The starting design is a 68-residue minibinder against an EssD-like domain-containing protein of the type VII secretion system from Streptomyces. It rests its helices on the target's strands, lays its N-terminal loop alongside them, and pairs its C-terminal strand with the target's N-terminal strand. All structures and outcomes here are computed predictions, and none has been tested experimentally.

Target, possibly one domain of the protein: MATGAFATLTKADYTPPPRPGLKFGLPGLNSLPAGDRARGHLIGFSMGGSNTDTRNFVPMYQRANQTMFDHAEKVILGSITEGGNQFIQVTPVYGNRQSPIPTKVEFLSFGTKTVRCEFDNTATATYRCW

Starting design: EPYNEYSTPKGRKHVRRVLKIMFPDVPAKDIDKVNNEDDLFELLEKNEKLVMKAPAQSSQIHYFSADD

The predicted pose of the binder on its target:
Amino acid sequence: MATGAFATLTKADYTPPPRPGLKFGLPGLNSLPAGDRARGHLIGFSMGGSNTDTRNFVPMYQRANQTMFDHAEKVILGSITEGGNQFIQVTPVYGNRQSPIPTKVEFLSFGTKTVRCEFDNTATATYRCW
Amino acid sequence: EPYNEYSTPKGRKHVRRVLKIMFPDVPAKDIDKVNNEDDLFELLEKNEKLVMKAPAQSSQIHYFSADD
């Protein structure tokens, strides 16, 4: 059960597409609606995150996963591809210790750019950033 | 009750240990005060120059999992 990831990132960590496919199981993934489930990276592949370490993944609604990319990960990618330096903390928050699916993901990044967002892990993919 | 990496004393100790590895020039006494995300944000702001320098010295990724 993944509880977080910390990273220090620079341009050298940028990993351009294409991304290899993912085929491992995650506890709780199949309880999400078919067609709206994702193996959500904590540290995205494009930012150098592992595609094989299961500690880098949580079950997410696909829409929530996309919202995190659009509003946080893109900012980090823009920073490091232009030579910026970023620290990142990505923290899944669970309703309790027995829950296999986080209720939200907290995204903090500090460096050339500051990002501080919370992404609700819901079908509506609500979120806030500061 | 919400659960994350800061929810247990063991989780908080692990976070602090990783922060000391990632930021060896940030005073350990200040890292030891981190108990939650707000504390981490304040630590990073206080130590901005050191935090900005660390990625250029060594890129690192650390993953956390719940105790088994």
């Amino acid at each position: 059960m993944a509880t977080g990831a910390f990273a220090t990132l620079t341009k050298a960590d940028y990993t351009p597409p294409p991304r290899p496919g993912l085929k491992f199981g995650l506890p709780g993934l199949n309880s999400l609606p078919a067609g709206d489930r994702a193996r959500g990276h904590l540290i995205g592949f494009s930012m150098g995150g592992s595609n094989t370490d299961t500690r880098n993944f949580v079950p997410m609604y696909q829409r929530a996963n996309q919202t995190m990319f659009d509003h946080a990960e893109k900012v980090i990618l823009g920073s490091i591809t232009e030579g910026g330096n970023q620290f990142i903390q990505v923290t899944p928050v669970y309703g309790n210790r027995q829950s296999p699916i986080p209720t939200k993901v907290e995204f903090l990044s500090f460096g050339t750019k500051t990002v501080r967002c919370e992404f609700d892990n819901t079908a509506t993919a609500t979120y806030r950033c500061w | 009750e919400p659960y994350n990496e800061y929810s247990t004393p063991k989780g908080r100790k692990h976070v602090r240990r990783v922060l000391k590895i990632m930021f060896p020039d940030v005073p350990a006494k200040d890292i030891d005060k981190v108990n939650n995300e707000d504390d981490l944000f304040e630590l990073l702001e206080k130590n901005e120059k050191l935090v900005m320098k660390a990625p250029a010295q060594s890129s690192q990724i650390h993953y956390f999992s719940a105790d088994d």

Binder Val15, Leu19 and Met22 in the first helix cover target Phe6, while Leu40, Phe41 and Leu44 in the third helix cover target Phe87, Leu108 and Phe110. In the binder's strand, Gln60, His62 and Phe64 make backbone hydrogen bonds to the target.

The first trial, Phe41→Tyr with Ser58→Thr, is predicted to leave binding about the same. Tyrosine keeps target Leu108 and Arg116 but loses Phe110 and Thr114, and threonine preserves the backbone hydrogen bond to target Thr8. Neither substitution is kept.

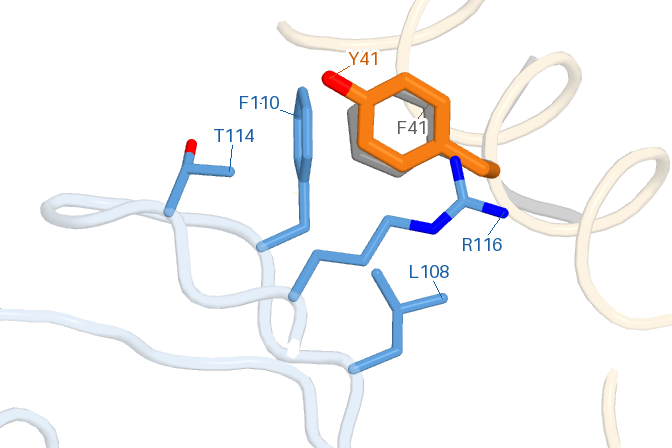
Phe41→Tyr, with the old side chain gray, the new one orange, and target Leu108, Phe110, Thr114 and Arg116 blue. The close-ups each come from a single predicted structure, whose polar contacts are dashed; the text follows the consensus of the predictions, so the two can differ.

With Phe23→Pro and Tyr63→Ile, the design is predicted to bind far worse, and both are dropped. Phe23 lay against target Thr8 and Phe87, and Tyr63 against target Ala5, Ser50, Asp53, Arg55 and Asn56. The variant cannot be placed reliably, so lost aromatic packing and backbone strain from proline are only possible explanations.

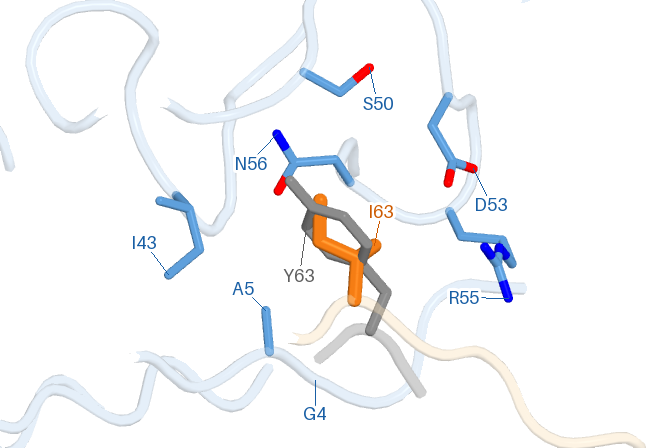
Tyr63→Ile with target Ala5, Ser50, Asp53, Arg55 and Asn56.

Combining Tyr6→Lys, Leu44→Phe and Glu48→Asp is expected to reduce affinity. Lysine trades a hydrogen bond to target Gln89 for a salt bridge with Glu106. Phenylalanine keeps leucine's partners, but the shorter aspartate no longer reaches target Phe110, and binder Leu40 loses target Leu108. The lost contacts may outweigh the new charge pair, and the starting design stands.

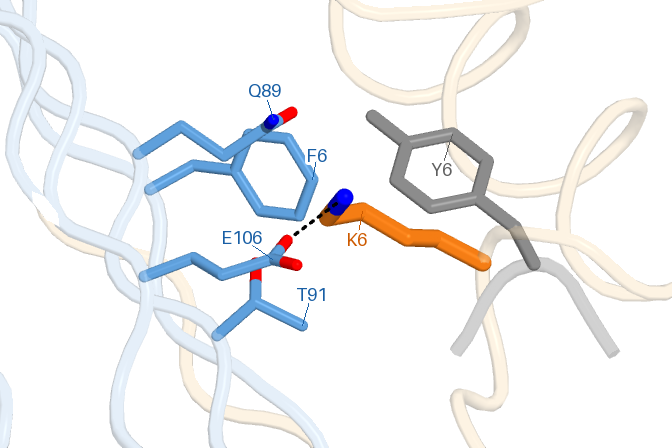
Tyr6→Lys beside target Gln89, Thr91 and Glu106.

Glu1→Gln and Glu5→Leu together are expected to enhance affinity greatly. Position 1 loses its backbone hydrogen bond to target Gly95. Leucine gives up a hydrogen bond to target Thr91 but still touches it and Thr3, and now reaches target Phe6, as does binder Leu40. A nonpolar side chain plausibly suits that ring better than a carboxylate, although the two substitutions are not separated. Both are carried forward.

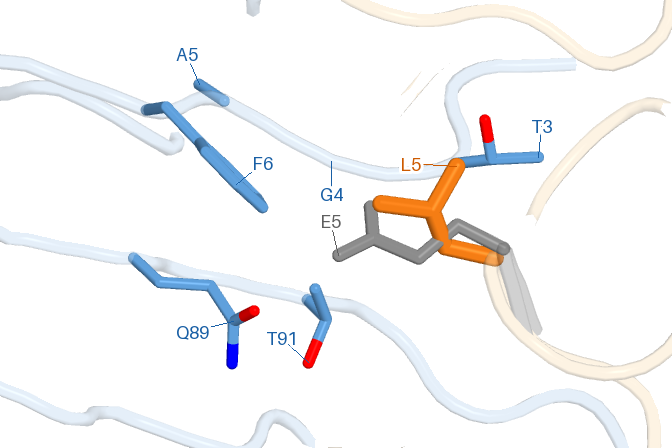
Glu5→Leu among target Thr3, Phe6 and Thr91.

Adding Pro2→Glu, Glu37→Gln and Pro55→Leu is predicted to be helpful. Where Pro55 only grazed the surface, leucine settles against target Thr8, Asn85, Gln86 and Phe87. Glutamine removes a negative charge near target Glu106 and exchanges a hydrogen bond to Gln89 for contact with Leu108, while binder Glu2 meets target Val93. Fuller packing or reduced repulsion could be responsible, and this becomes the best design so far.

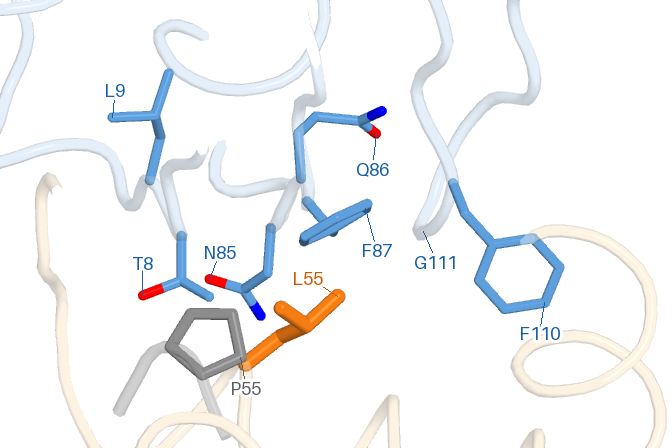
Pro55→Leu with target Thr8, Asn85, Gln86 and Phe87.

Against that design, Glu45→Asp, Leu55→Asp and Phe64→Leu are predicted to be harmful and are not kept. Asp55 forms a hydrogen bond to the backbone of target Phe87, but packs only against target Asn85. Leu64 retains phenylalanine's contacts and Asp45 rests on target Phe110, so a charge replacing nonpolar packing at position 55 is the likeliest cost.

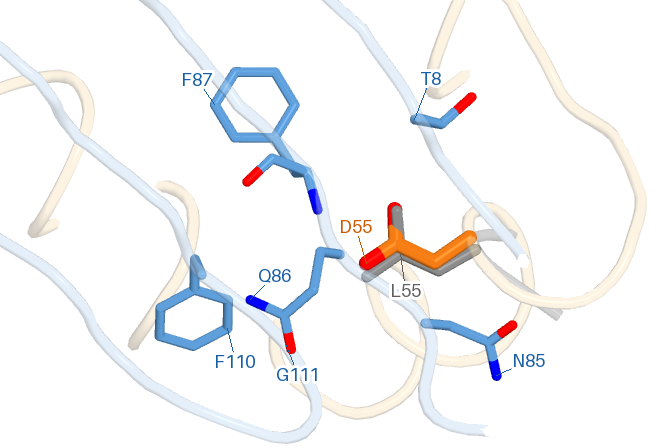
Leu55→Asp near target Thr8, Asn85 and Phe87.

A variant with Tyr3→Ile and Leu55→Ser is predicted to bind worse and is set aside. Isoleucine holds the backbone hydrogen bond to target Tyr94 but loses the ring's packing against Met1, Thr3 and Tyr94. The small serine reaches only target Thr8. Either loss of coverage could matter.

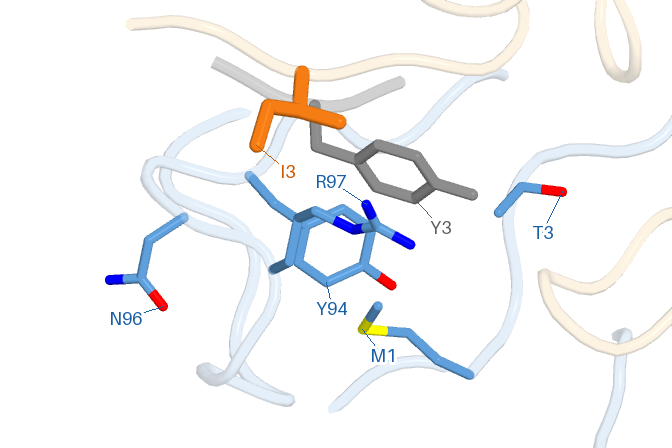
Tyr3→Ile with target Met1, Thr3, Tyr94, Asn96 and Arg97.

Asn4→Gln with Ala56→Ser is predicted to be harmless, without any gain. Glutamine lies on target Val93 as asparagine did, and position 56 still only brushes target Asn85. The best design so far is unchanged.

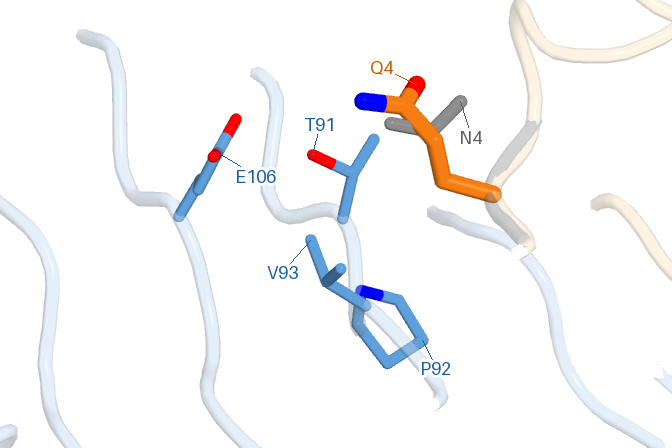
Asn4→Gln beside target Thr91, Pro92 and Val93.

Expected affinity hardly moves with Leu19→Met and Ser65→Lys, and neither is adopted. Methionine extends from target Phe6 to Phe87, while lysine keeps the backbone hydrogen bond to target Thr3 and the contact with Arg55. Binder Asp68 loses its salt bridge to that arginine, so gains and losses may cancel.

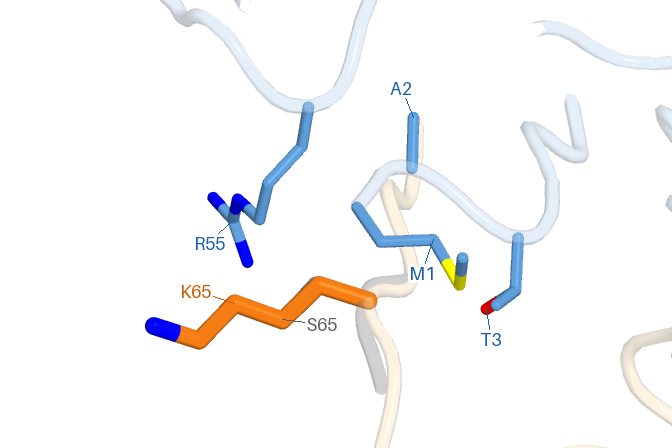
Ser65→Lys near target Thr3 and Arg55.

The next trial combines Phe41→Tyr, Gln60→Ser and Ile61→Tyr and is predicted to bind about equally well. Tyr41 exchanges target Thr114 for Phe110, and Ser60 adds a hydrogen bond to target Thr8. Tyr61 reaches further, touching target Leu9 and Gly48 and hydrogen bonding to Asp13 and the Met47 backbone. The contacts do not explain why this brings no benefit, and the set is dropped.

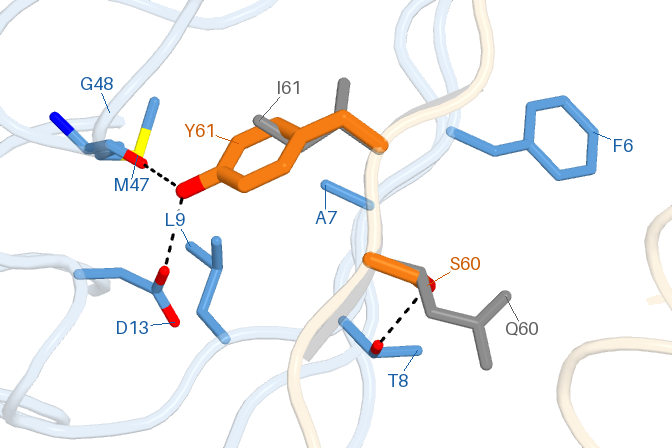
Ile61→Tyr and Gln60→Ser with target Thr8, Leu9, Asp13, Met47 and Gly48.

Paired instead with Gln1→Ser, Ile61→Tyr is expected to leave affinity much as it is. Tyrosine makes the same added contacts, and position 1 remains at the fringe. Perhaps the new hydrogen bonds only replace ones made to water. Neither substitution is retained.

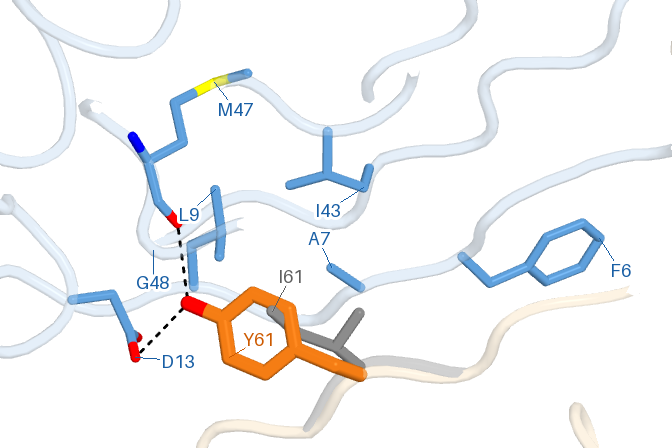
Ile61→Tyr among target Ala7, Leu9, Asp13, Ile43 and Met47.

Asp38→Gly and Asp68→Glu are predicted to be harmless, though they are not carried forward. They remove salt bridges to target Arg116 and Arg55, respectively. These charge pairs appear to contribute little, as is common where water competes for them.

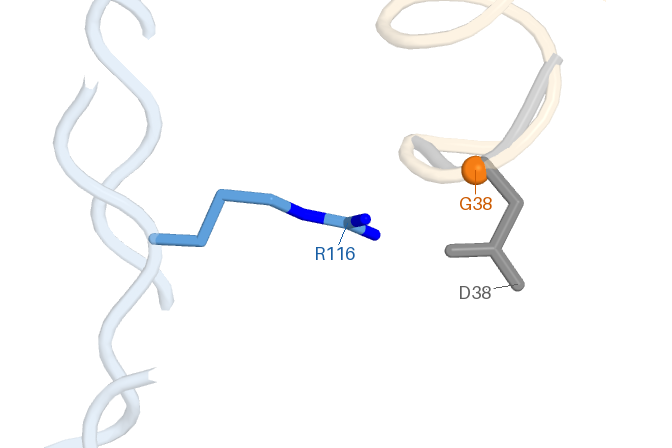
Asp38→Gly beside target Arg116.

For Tyr3→Thr with Ala56→Leu, predicted binding is about the same, and the best design so far stands. Threonine loses all the ring's packing but keeps the backbone hydrogen bond to target Tyr94, and leucine scarcely meets target Asn85. The ring thus looks dispensable, which suggests that Leu55→Ser was the costlier partner of Tyr3→Ile.

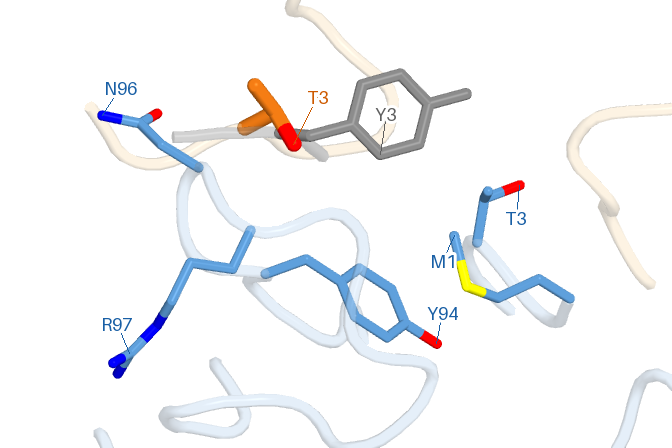
Binder Tyr3→Thr with target Met1, Thr3, Tyr94, Asn96 and Arg97.

Gln1→Asn, Glu2→Pro and Ser65→Thr are predicted to be neutral together and are left behind. Asparagine stays peripheral, and proline loosens the contact with target Val93. Threonine keeps serine's contacts with target Thr3 and Arg55, as might be expected where the hydrogen bond comes from the backbone.

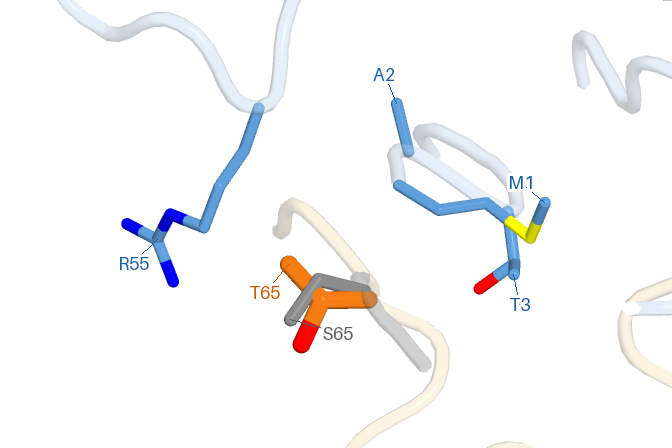
Ser65→Thr near target Thr3 and Arg55.

Introducing Gln1→His and Met22→Leu has little effect on expected affinity. Histidine only skims target Gly95 and Asn96. Leucine loses target Ala7 but still covers Phe6, Thr8 and Phe87, apparently enough to stand in for methionine. Neither is kept.

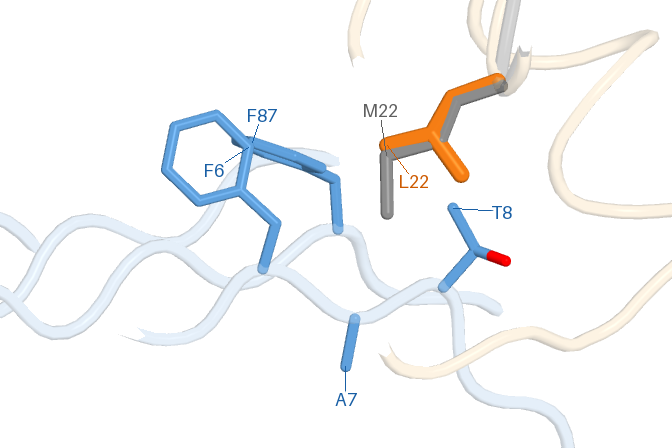
Met22→Leu with target Phe6, Ala7, Thr8 and Phe87.

A design carrying Glu2→Pro, Met22→Ile and Gln37→Glu is predicted to bind much like the best design so far and does not replace it. Proline eases away from target Val93, isoleucine loses target Ala7 and Phe87, and glutamate restores the like charge near target Glu106. Since positions 2 and 37 revert without evident cost, Leu55 probably supplied most of the gain the three made together.

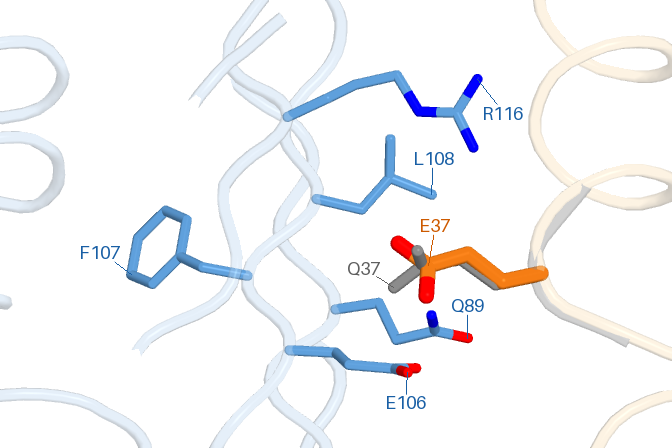
Gln37→Glu beside target Gln89, Glu106 and Leu108.

Val18→Ile with Met22→Phe is predicted to be harmless but no better, and is not adopted. Isoleucine stays on target Phe6, and phenylalanine keeps all of methionine's partners. Binder Leu19 and Leu40 lose target Phe6, so the added bulk seems merely to redistribute the packing.

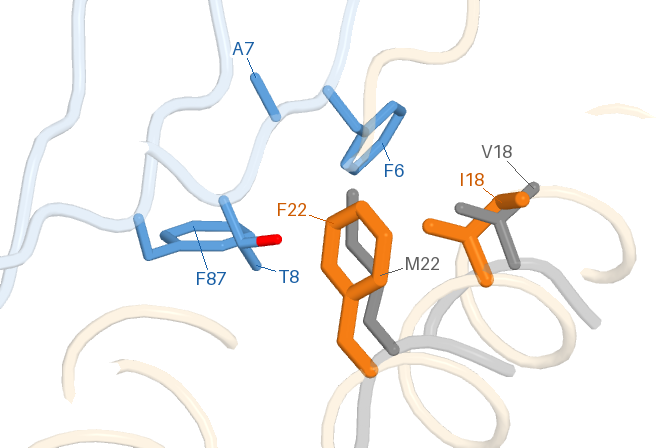
Met22→Phe and Val18→Ile with target Phe6, Ala7, Thr8 and Phe87.

With Asn47→His and Tyr63→Leu, affinity is expected to hold steady, and neither is taken up. Position 47 has no lasting target contact either way. Leucine loses target Ser50, including the hydrogen bond, but keeps Ala5, Asp53, Arg55 and Asn56. A ring therefore seems unnecessary here, and the earlier large loss may reflect Pro23 or isoleucine's different branching.

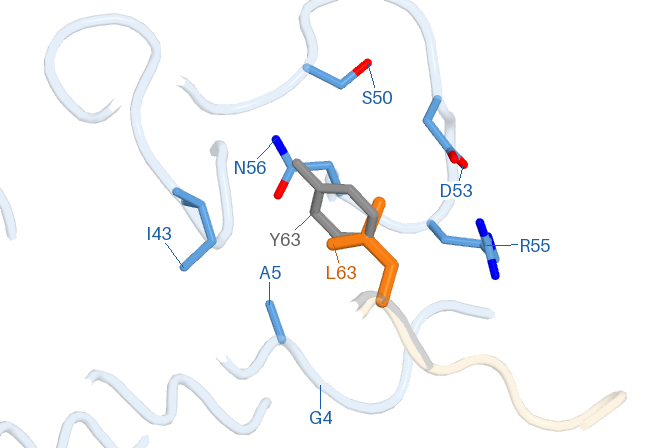
Tyr63→Leu among target Ala5, Ser50, Asp53, Arg55 and Asn56.

Val15→Gln, Glu48→Tyr and Ser65→Gln are predicted to make little difference and are not kept. Each retains its predecessor's target partners: Phe6 for position 15, Phe110 for position 48, and Thr3 and Arg55 for position 65. These sites appear to accept varied chemistry.

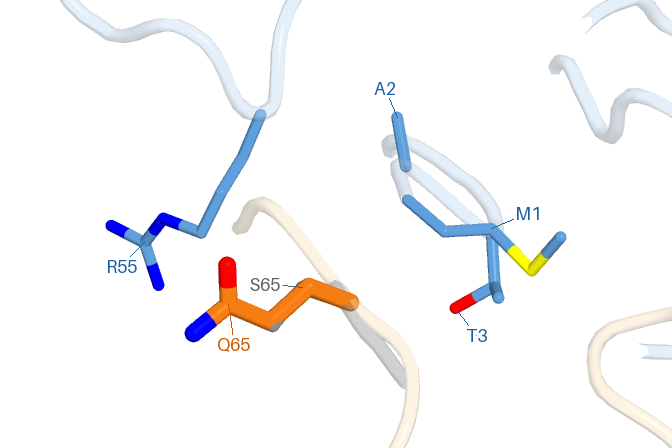
Ser65→Gln near target Thr3 and Arg55.

The best design overall carries Glu1→Gln, Pro2→Glu, Glu5→Leu, Glu37→Gln and Pro55→Leu. Its interface is modelled with confidence, and it is predicted to bind far better than the starting design.

Final design: QEYNLYSTPKGRKHVRRVLKIMFPDVPAKDIDKVNNQDDLFELLEKNEKLVMKALAQSSQIHYFSADD

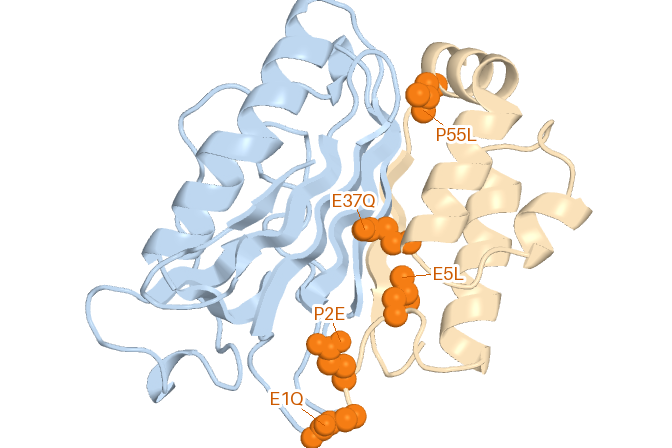
The final complex, with the target pale blue, the binder pale orange and the side chains that differ from the start as orange spheres.

For this target, the predictions favor nonpolar coverage of its Phe6, Phe87, Leu108 and Phe110, together with backbone pairing along its N-terminal strand. Binder positions 19, 22, 23, 40, 41 and 44 supply much of that coverage and suit hydrophobic or aromatic side chains, with position 22 accepting methionine, leucine, isoleucine or phenylalanine. Leucines at binder positions 5 and 55 extend the coverage and are the likeliest sources of improvement, although neither is tested alone. Binder positions 60 to 66 supply the pairing and allow some freedom: isoleucine or tyrosine at 61, tyrosine or leucine at 63, and various polar residues at 65.

The predictions disfavor aspartate or serine at binder position 55, the combination of Lys6, Phe44 and Asp48, and especially Pro23 together with Ile63. They give little reason to pursue extra hydrogen bonds around target Asp13 or salt bridges to target Arg55 and Arg116.